Designing a minibinder against a NifU-like protein

An arginine surrounded by binder side chains is the most distinctive residue of this site on a bacterial NifU-like protein. All structures and outcomes here are model predictions, and experiments might tell a different story.

Target sequence: MKEDRDITLEILRKLFAATGTNYSERLIDYGTSLDNARPLEKHDGYGKLTDTDCGDVVEVWLRLRDGRIEEATFQTTGCLPTHASVAAAVALAKGRTLRECLRITQSAIIEELGGMPGPDRHCALHAARALRRALRSCVTGRKAKAG

Starting binder sequence: MKKFDLEYLREAFEEYKKGRLSKKEFSKILEKFAKEAEKLPDFEYIIYYSAYNAGFDALSEEGGKISFEEAIEELEEYKKEAKER

This is the structural model for those sequences.
Amino acid sequence: MKEDRDITLEILRKLFAATGTNYSERLIDYGTSLDNARPLEKHDGYGKLTDTDCGDVVEVWLRLRDGRIEEATFQTTGCLPTHASVAAAVALAKGRTLRECLRITQSAIIEELGGMPGPDRHCALHAARALRRALRSCVTGRKAKAG
Amino acid sequence: MKKFDLEYLREAFEEYKKGRLSKKEFSKILEKFAKEAEKLPDFEYIIYYSAYNAGFDALSEEGGKISFEEAIEELEEYKKEAKER
Repeated sequence: MKEDRDITLEILRKLFAATGTNYSERLIDYGTSLDNARPLEKHDGYGKLTDTDCGDVVEVWLRLRDGRIEEATFQTTGCLPTHASVAAAVALAKGRTLRECLRITQSAIIEELGGMPGPDRHCALHAARALRRALRSCVTGRKAKAG
Repeated sequence: MKKFDLEYLREAFEEYKKGRLSKKEFSKILEKFAKEAEKLPDFEYIIYYSAYNAGFDALSEEGGKISFEEAIEELEEYKKEAKER
């Protein structure tokens, strides 16, 4: 229920604040959302990145239609900031052209999340890099997974 | 486009790492590279703008986790693959 989620978000904000972590409402919302959190069997591009600090894997799938991102999905083994970062990245990608998606940088993701604490900012970088690998996969068409 | 060379960016990054180019100077080189890439078809744009992104990422506070040299090598392989097709 939306009311239960609102209460849950408020509790999480208070818990994180008590630990010295000041996550924005948008970051928590993206980080707890299952929207687009799935593989995409019919896809035109795929990118994977392993985060050496968290041990997390980030995967991004893209499907194109008429030169624009029709569907963008992800999976991650990641913590809250990693999940939030890649969720925001794929949300920003939907409806954009490949060219426009290259502007979904670490900074753009952090801005969409309403800011990030310094120790977590690398999560946004890894999300951006995973997305870029998926974008390159779209245009090579042949060997995005050959590596 | 000879001025539009991934190896040029790699050399510029080495100069930056050695302190012979400032962060601001390297950033301007990257931005010129990105601007020239905008004139190209989608494949070349994706490849060359990715080099811009890799350079910008390497300048970030998290840049120690990014191997710009590896990113450039990866992009050169994609370039070779496209020419063979």

That arginine is the target's Arg136. Residues numbered above 85 belong to the target, and the rest to the binder unless stated otherwise. The starting binder is the initial working design.

1. Problem: What happens with E62K and E74Q? Loop residue Glu62 hydrogen-bonds to Gln106 and rests against Arg121, while Glu74 in helix 4 forms a salt bridge with Arg136. Solution: Predicted binding is far weaker, and the mutant cannot be placed reliably. Removing two negative charges and adding a positive one probably suits this arginine-rich surface poorly.

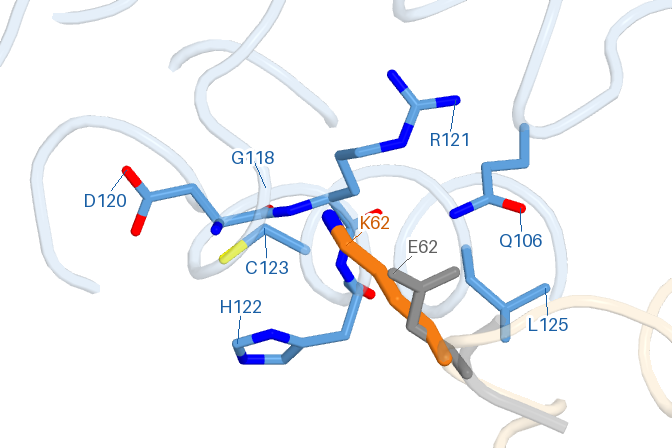
E62K overlaid on the earlier pose near Gln106 and Arg121, with the old side chain gray, the new one orange and target residues blue. These views use one predicted model apiece and draw its polar contacts as dashes; the text counts only contacts that most of the models share.

2. Problem: How do D42W and E62S fare? Asp42 in helix 3 pairs with Arg99, and Glu62 reaches Gln106 and Arg121. Solution: The mutant is far inferior by the score, with no dependable pose. Serine may be too short to replace glutamate, or tryptophan too bulky for its place.

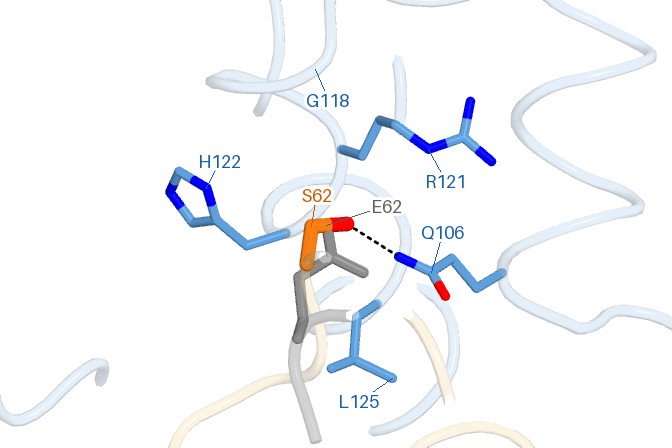
E62S beside Gln106, Arg121 and His122.

3. Problem: What if the same residues, partners of Arg99 and of Gln106 and Arg121, undergo D42T and E62D? Solution: Predicted binding is stronger, and this becomes the working design. Thr42 gives up the salt bridge and touches Leu98. Asp62 keeps the Gln106 hydrogen bond and leans on His122, while Glu81 gains contact with Arg142. Keeping an acid at 62 plausibly helps, though neither mutation is tested alone.

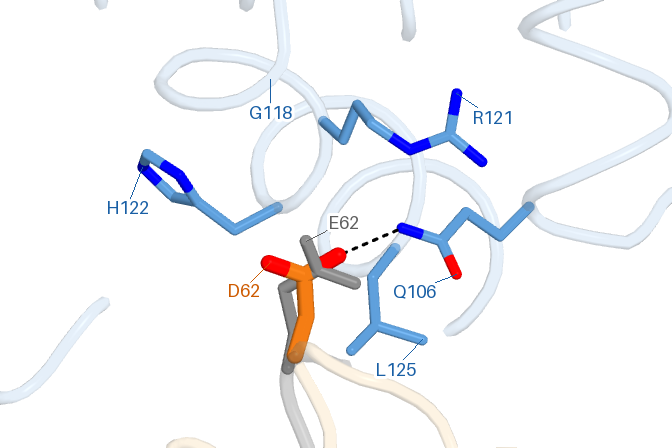
E62D beside Gln106, Arg121 and His122.

4. Problem: What do I46Q and E81N do? Ile46 in helix 3 nestles among Leu98, Leu102, Arg136 and Val139, and Glu81 in helix 4 forms a salt bridge with Arg142. Solution: The pair is predicted to be severely damaging, leaving the pose uncertain. Glutamine probably sits badly in a largely hydrophobic patch, and asparagine cannot supply the lost charge.

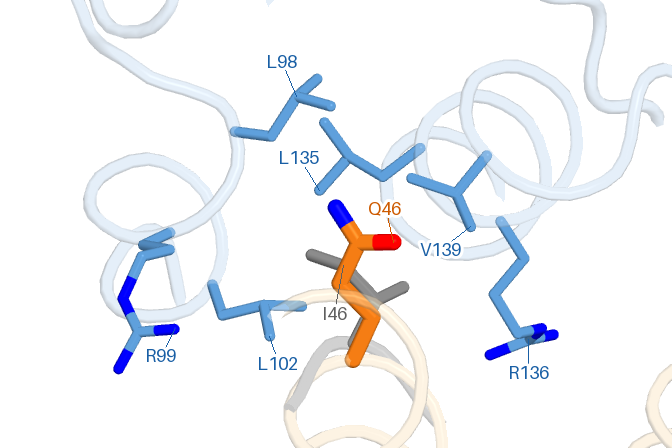
I46Q overlaid on the earlier pose among Leu98, Leu102 and Val139.

5. Problem: What follows from E38M and Y78I? Glu38 in helix 2 makes a backbone hydrogen bond to Arg99 and a salt bridge with Arg103. Tyr78 in helix 4 lies against Arg136, Thr140 and Arg142. Solution: Predicted binding is much weaker, and no trustworthy complex emerges. Both new side chains are nonpolar, a likely mismatch for their charged neighbors.

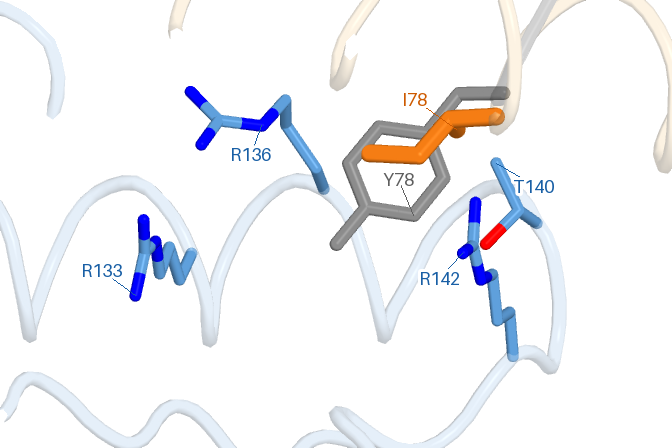
Y78I overlaid on the earlier pose near Arg136, Thr140 and Arg142.

6. Problem: How does the binder respond to I46D and I66D? Ile46 covers the patch around Leu102, and loop residue Ile66 touches Leu125 and Arg129. Solution: By the score the mutant is greatly inferior, and its placement is unreliable. Even on a positive target, burying a carboxylate against leucines is probably costly.

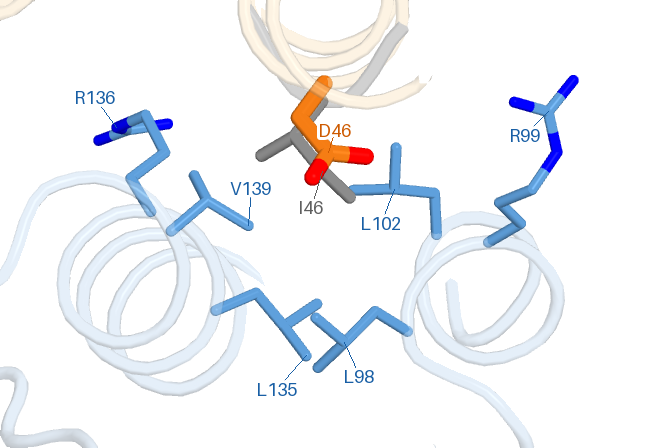
I46D overlaid on the earlier pose among Leu98, Leu102 and Val139.

7. Problem: What about F43Y and N53Q, both in helix 3? Phe43 contacts Val139 and Thr140, while Asn53 hydrogen-bonds to the Leu102 backbone and lies against Arg132. Solution: Predicted binding is far weaker. Tyr43 keeps only Val139, and Gln53 loses the hydrogen bond and merely grazes Arg132. Thr42 gains a bond to Arg99 and Ile46 reaches Leu135, but the Glu38–Arg103, Asp62–Gln106 and Tyr78–Arg142 contacts disappear. The longer amide may fit poorly and shift the interface.

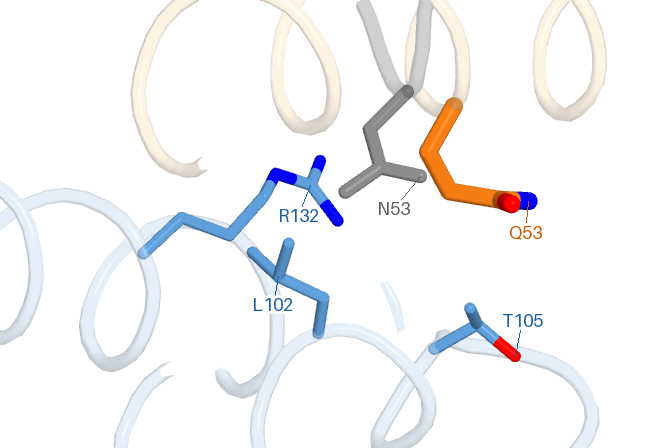
N53Q beside Leu102 and Arg132.

8. Problem: Where do D57M and D62W lead? Asp57 in helix 3 touches Leu125 and pairs with Arg132, while Asp62 contacts Gln106 and His122. Solution: They are predicted to be highly damaging, and the model finds no convincing pose. Larger, uncharged side chains presumably cannot replace the acids' polar bonds.

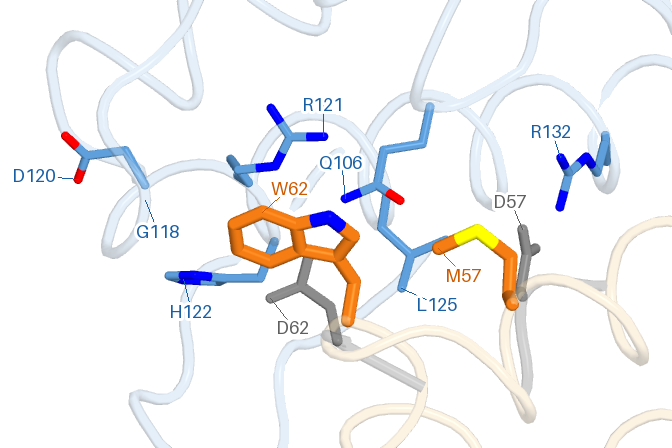
D62W and D57M overlaid on the earlier pose near Gln106, His122 and Arg132.

9. Problem: What is the effect of E38K and D57L, at the salt bridges to Arg103 and Arg132? Solution: The mutant is far inferior by the score, with its position unresolved. Neither new residue can pair with arginine, and Lys38 may be repelled by Arg99 and Arg103.

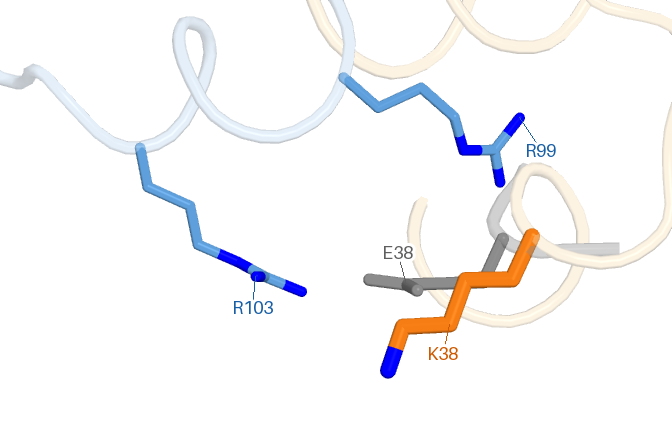
E38K overlaid on the earlier pose near Arg99 and Arg103.

10. Problem: How do A34L and Y78F turn out? Ala34 in helix 2 has no lasting target contact, and Tyr78 meets Arg136, Thr140 and Arg142. Solution: Predicted binding is much weaker, without a reliable pose. The contacts leave the cause open: the missing hydroxyl could matter, or leucine could crowd the binder's own fold.

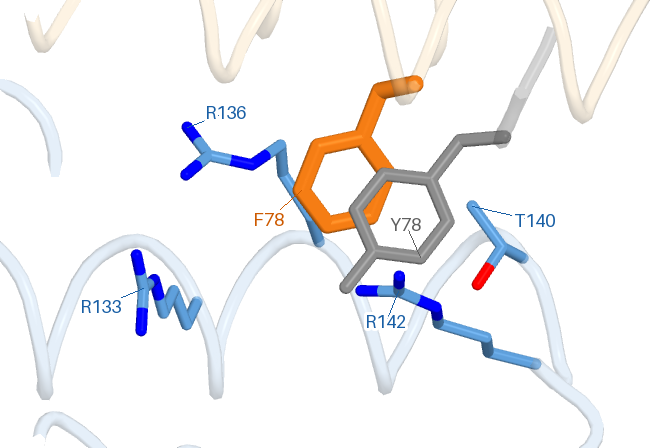
Y78F beside Arg136, Thr140 and Arg142.

11. Problem: What comes of Y49F and N53A? Tyr49 in helix 3 rests on Leu102, whose backbone hydrogen-bonds to Asn53. Solution: The combination is predicted to be very damaging, and the docking is uncertain. Alanine's side chain cannot make that bond, which echoes its loss with Gln53, although Phe49 may share the blame.

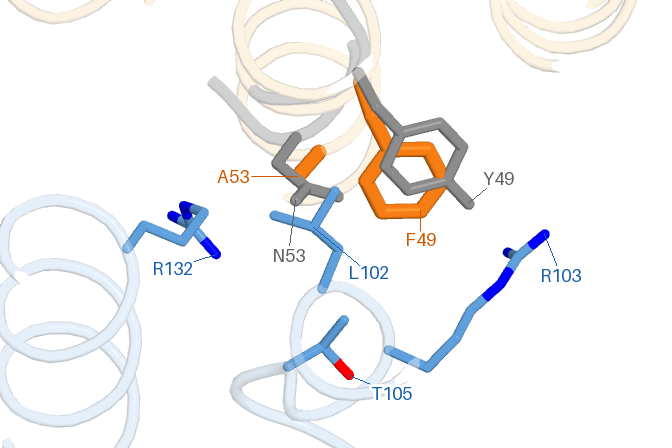
Y49F and N53A near Leu102, Arg103 and Arg132.

12. Problem: What do P41S and D57T bring? Loop residue Pro41 only brushes Arg99, whereas Asp57 contacts Leu125 and Arg132. Solution: Predicted binding is far weaker, with no settled pose. Threonine, like methionine and leucine, lacks the charge to pair with Arg132. Losing proline may also loosen the loop.

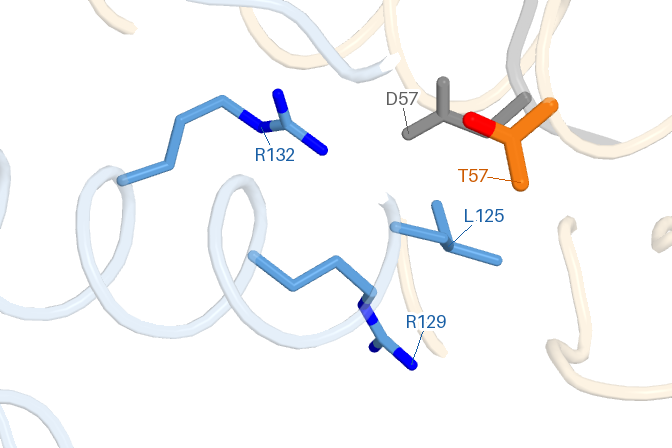
D57T beside Leu125, Arg129 and Arg132.

13. Problem: How do D62H and E81D compare? Asp62 bonds to Gln106 and touches His122, and Glu81 lies along Arg142 in a salt bridge. Solution: The mutant is inferior by the score. His62 contacts His122 and Leu125 but loses Gln106, while Asp81 keeps the salt bridge without the close packing. Either loss could explain the decline.

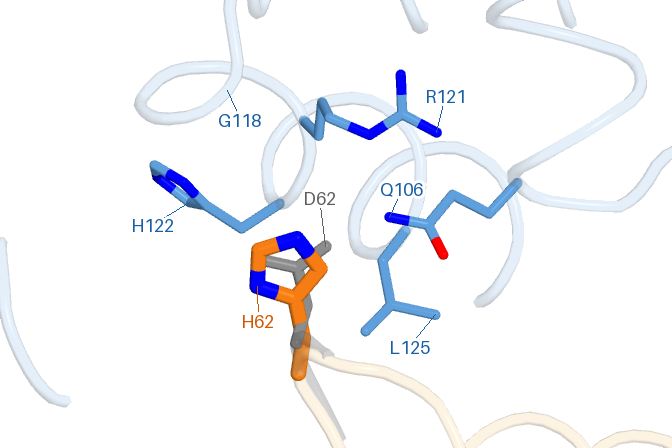
D62H beside Gln106, His122 and Leu125.

14. Problem: What happens with D62L and I66D, where Asp62 meets Gln106 and His122, and Ile66 meets Leu125 and Arg129? Solution: Predicted binding is much weaker, and the mutant has no credible placement. The loop keeps its net charge, which suggests that where the acid and the hydrophobic residue sit matters.

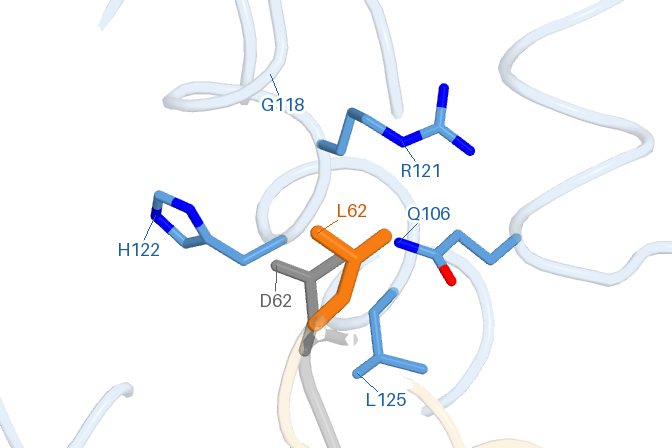
D62L overlaid on the earlier pose near Gln106 and His122.

15. Problem: What results from D62E and Y78E? Asp62 contacts Gln106 and His122, and Tyr78 spans Arg136, Thr140 and Arg142. Solution: The pair is predicted to be advantageous and enters the working design. Glu62 keeps both partners and adds Arg121, while Glu78 forms a salt bridge with Arg136. Ala82 gains Thr140, though Ser50 loses a hydrogen bond to Arg136. The new charge pairing, which isoleucine and phenylalanine cannot offer, may contribute alongside the longer reach at 62.

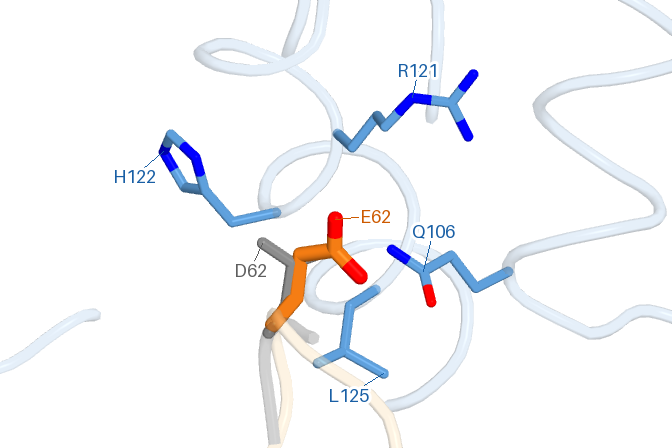
D62E beside Gln106, Arg121 and His122.

16. Problem: How do Y45F and I66S perform? Tyr45 in helix 3 lies against Arg99 and Leu102, and Ile66 against Leu125 and Arg129. Solution: Predicted binding is weaker. Phe45 keeps both contacts, but Ser66 has no steady partner. Phe43 gains Thr140, while Tyr49 loses Arg103, Glu62 loses His122, and Lys65 loses its salt bridge to the target's Asp53. Reduced hydrophobic contact at 66 is a likely cause.

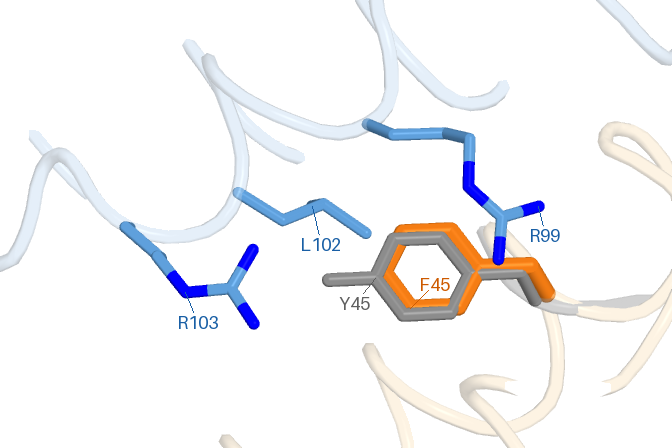
Y45F beside Arg99, Leu102 and Arg103.

17. Problem: What about I66N and A82Q? Ile66 touches Leu125 and Arg129, and Ala82, near the binder's end, touches Thr140. Solution: By the score this mutant is inferior. Neither new residue holds a contact. Tyr49 loses Arg103, Lys65 loses the target's Asp53, and Arg85 loses a hydrogen bond to the Thr140 backbone. As with serine, a polar residue seems a poor substitute for Ile66.

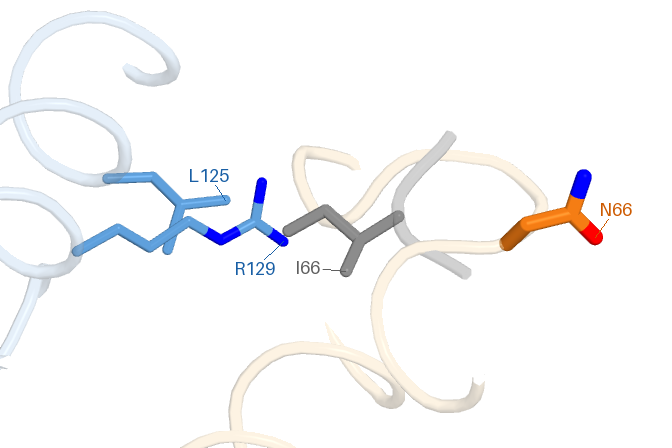
I66N beside Leu125 and Arg129.

18. Problem: What do D57I and E62L do? Asp57 contacts Leu125 and Arg132, while Glu62 contacts Gln106, Arg121 and His122. Solution: They are predicted to be severely damaging, and the pose becomes unreliable. Hydrophobic contact with nearby Leu125, if any forms, apparently cannot compensate for two missing acids.

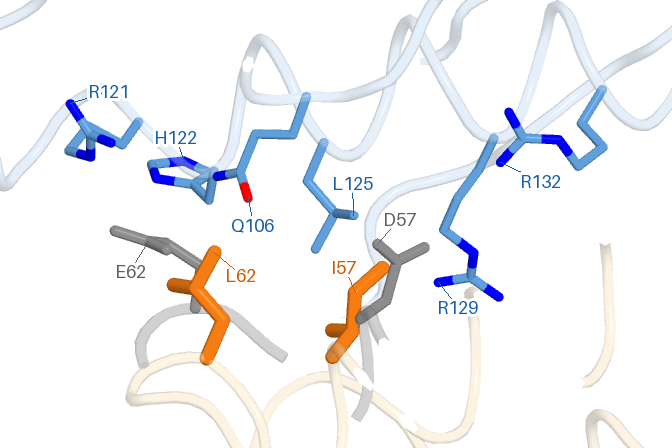
E62L and D57I near Gln106, Arg121, Leu125 and Arg132.

19. Problem: How do T42E and F43V fare, where Thr42 touches Leu98 and Phe43 touches Val139? Solution: The mutant is superior by the score and becomes the working design. Glu42 only grazes Leu98 and Arg99, and Val43 keeps Val139. Ser50 gains Arg136 and Glu78 gains Thr140, while Arg85 loses its bond to Thr140. The contacts give no clear explanation, though the added negative charge or smaller side chain at 43 may help.

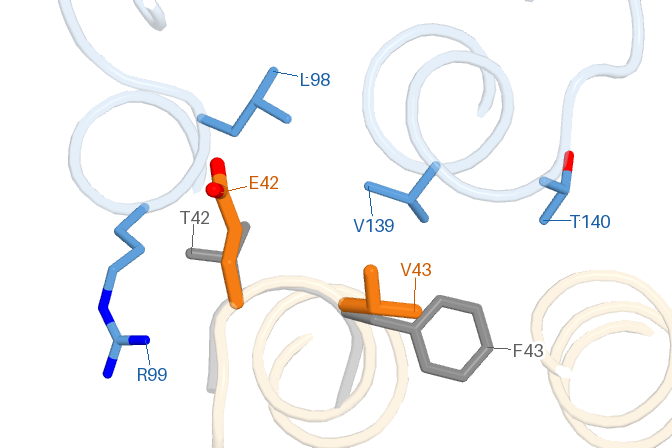
T42E and F43V near Leu98, Arg99 and Val139.

Mutant 19 is the best design overall, far superior to the start by the score and with a confidently predicted interface. Its net mutations are D42E, F43V and Y78E, since position 62 has returned to glutamate.

Final binder sequence: MKKFDLEYLREAFEEYKKGRLSKKEFSKILEKFAKEAEKLPEVEYIIYYSAYNAGFDALSEEGGKISFEEAIEELEEEKKEAKER

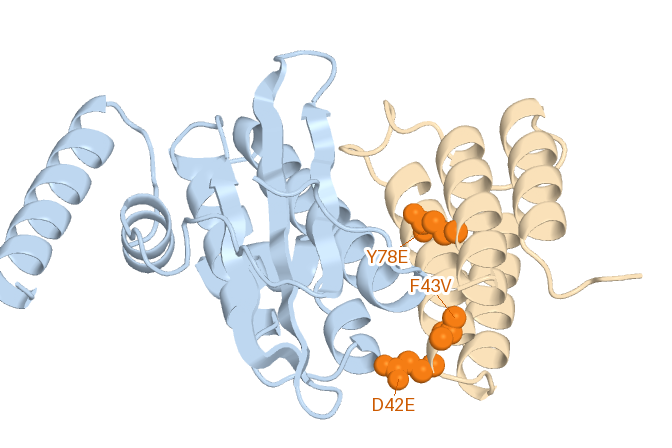
The final complex, with the target pale blue, the binder pale orange and side chains that differ from the start as orange spheres.

What does this target want? Mutations come in pairs, so individual roles remain inferences. The predictions favor acids facing its arginines: Glu38 at Arg103, Asp57 at Arg132, Glu74 at Arg133 and Arg136, Glu78 at Arg136, and Glu81 at Arg142. Position 62 favors glutamate or aspartate, bonded to Gln106.

Between these charges, the predictions favor hydrophobic contact: Ile46 among Leu98, Leu102 and Val139, the rings of Tyr45 and Tyr49 on Leu102, and Ile66 on Leu125. Valine suffices at 43, and asparagine at 53 suits the bond to the Leu102 backbone. They disfavor polar or charged residues at 46 and 66, other side chains at 53, and neutral or positive replacements for the acids at 38, 57, 62 and 74.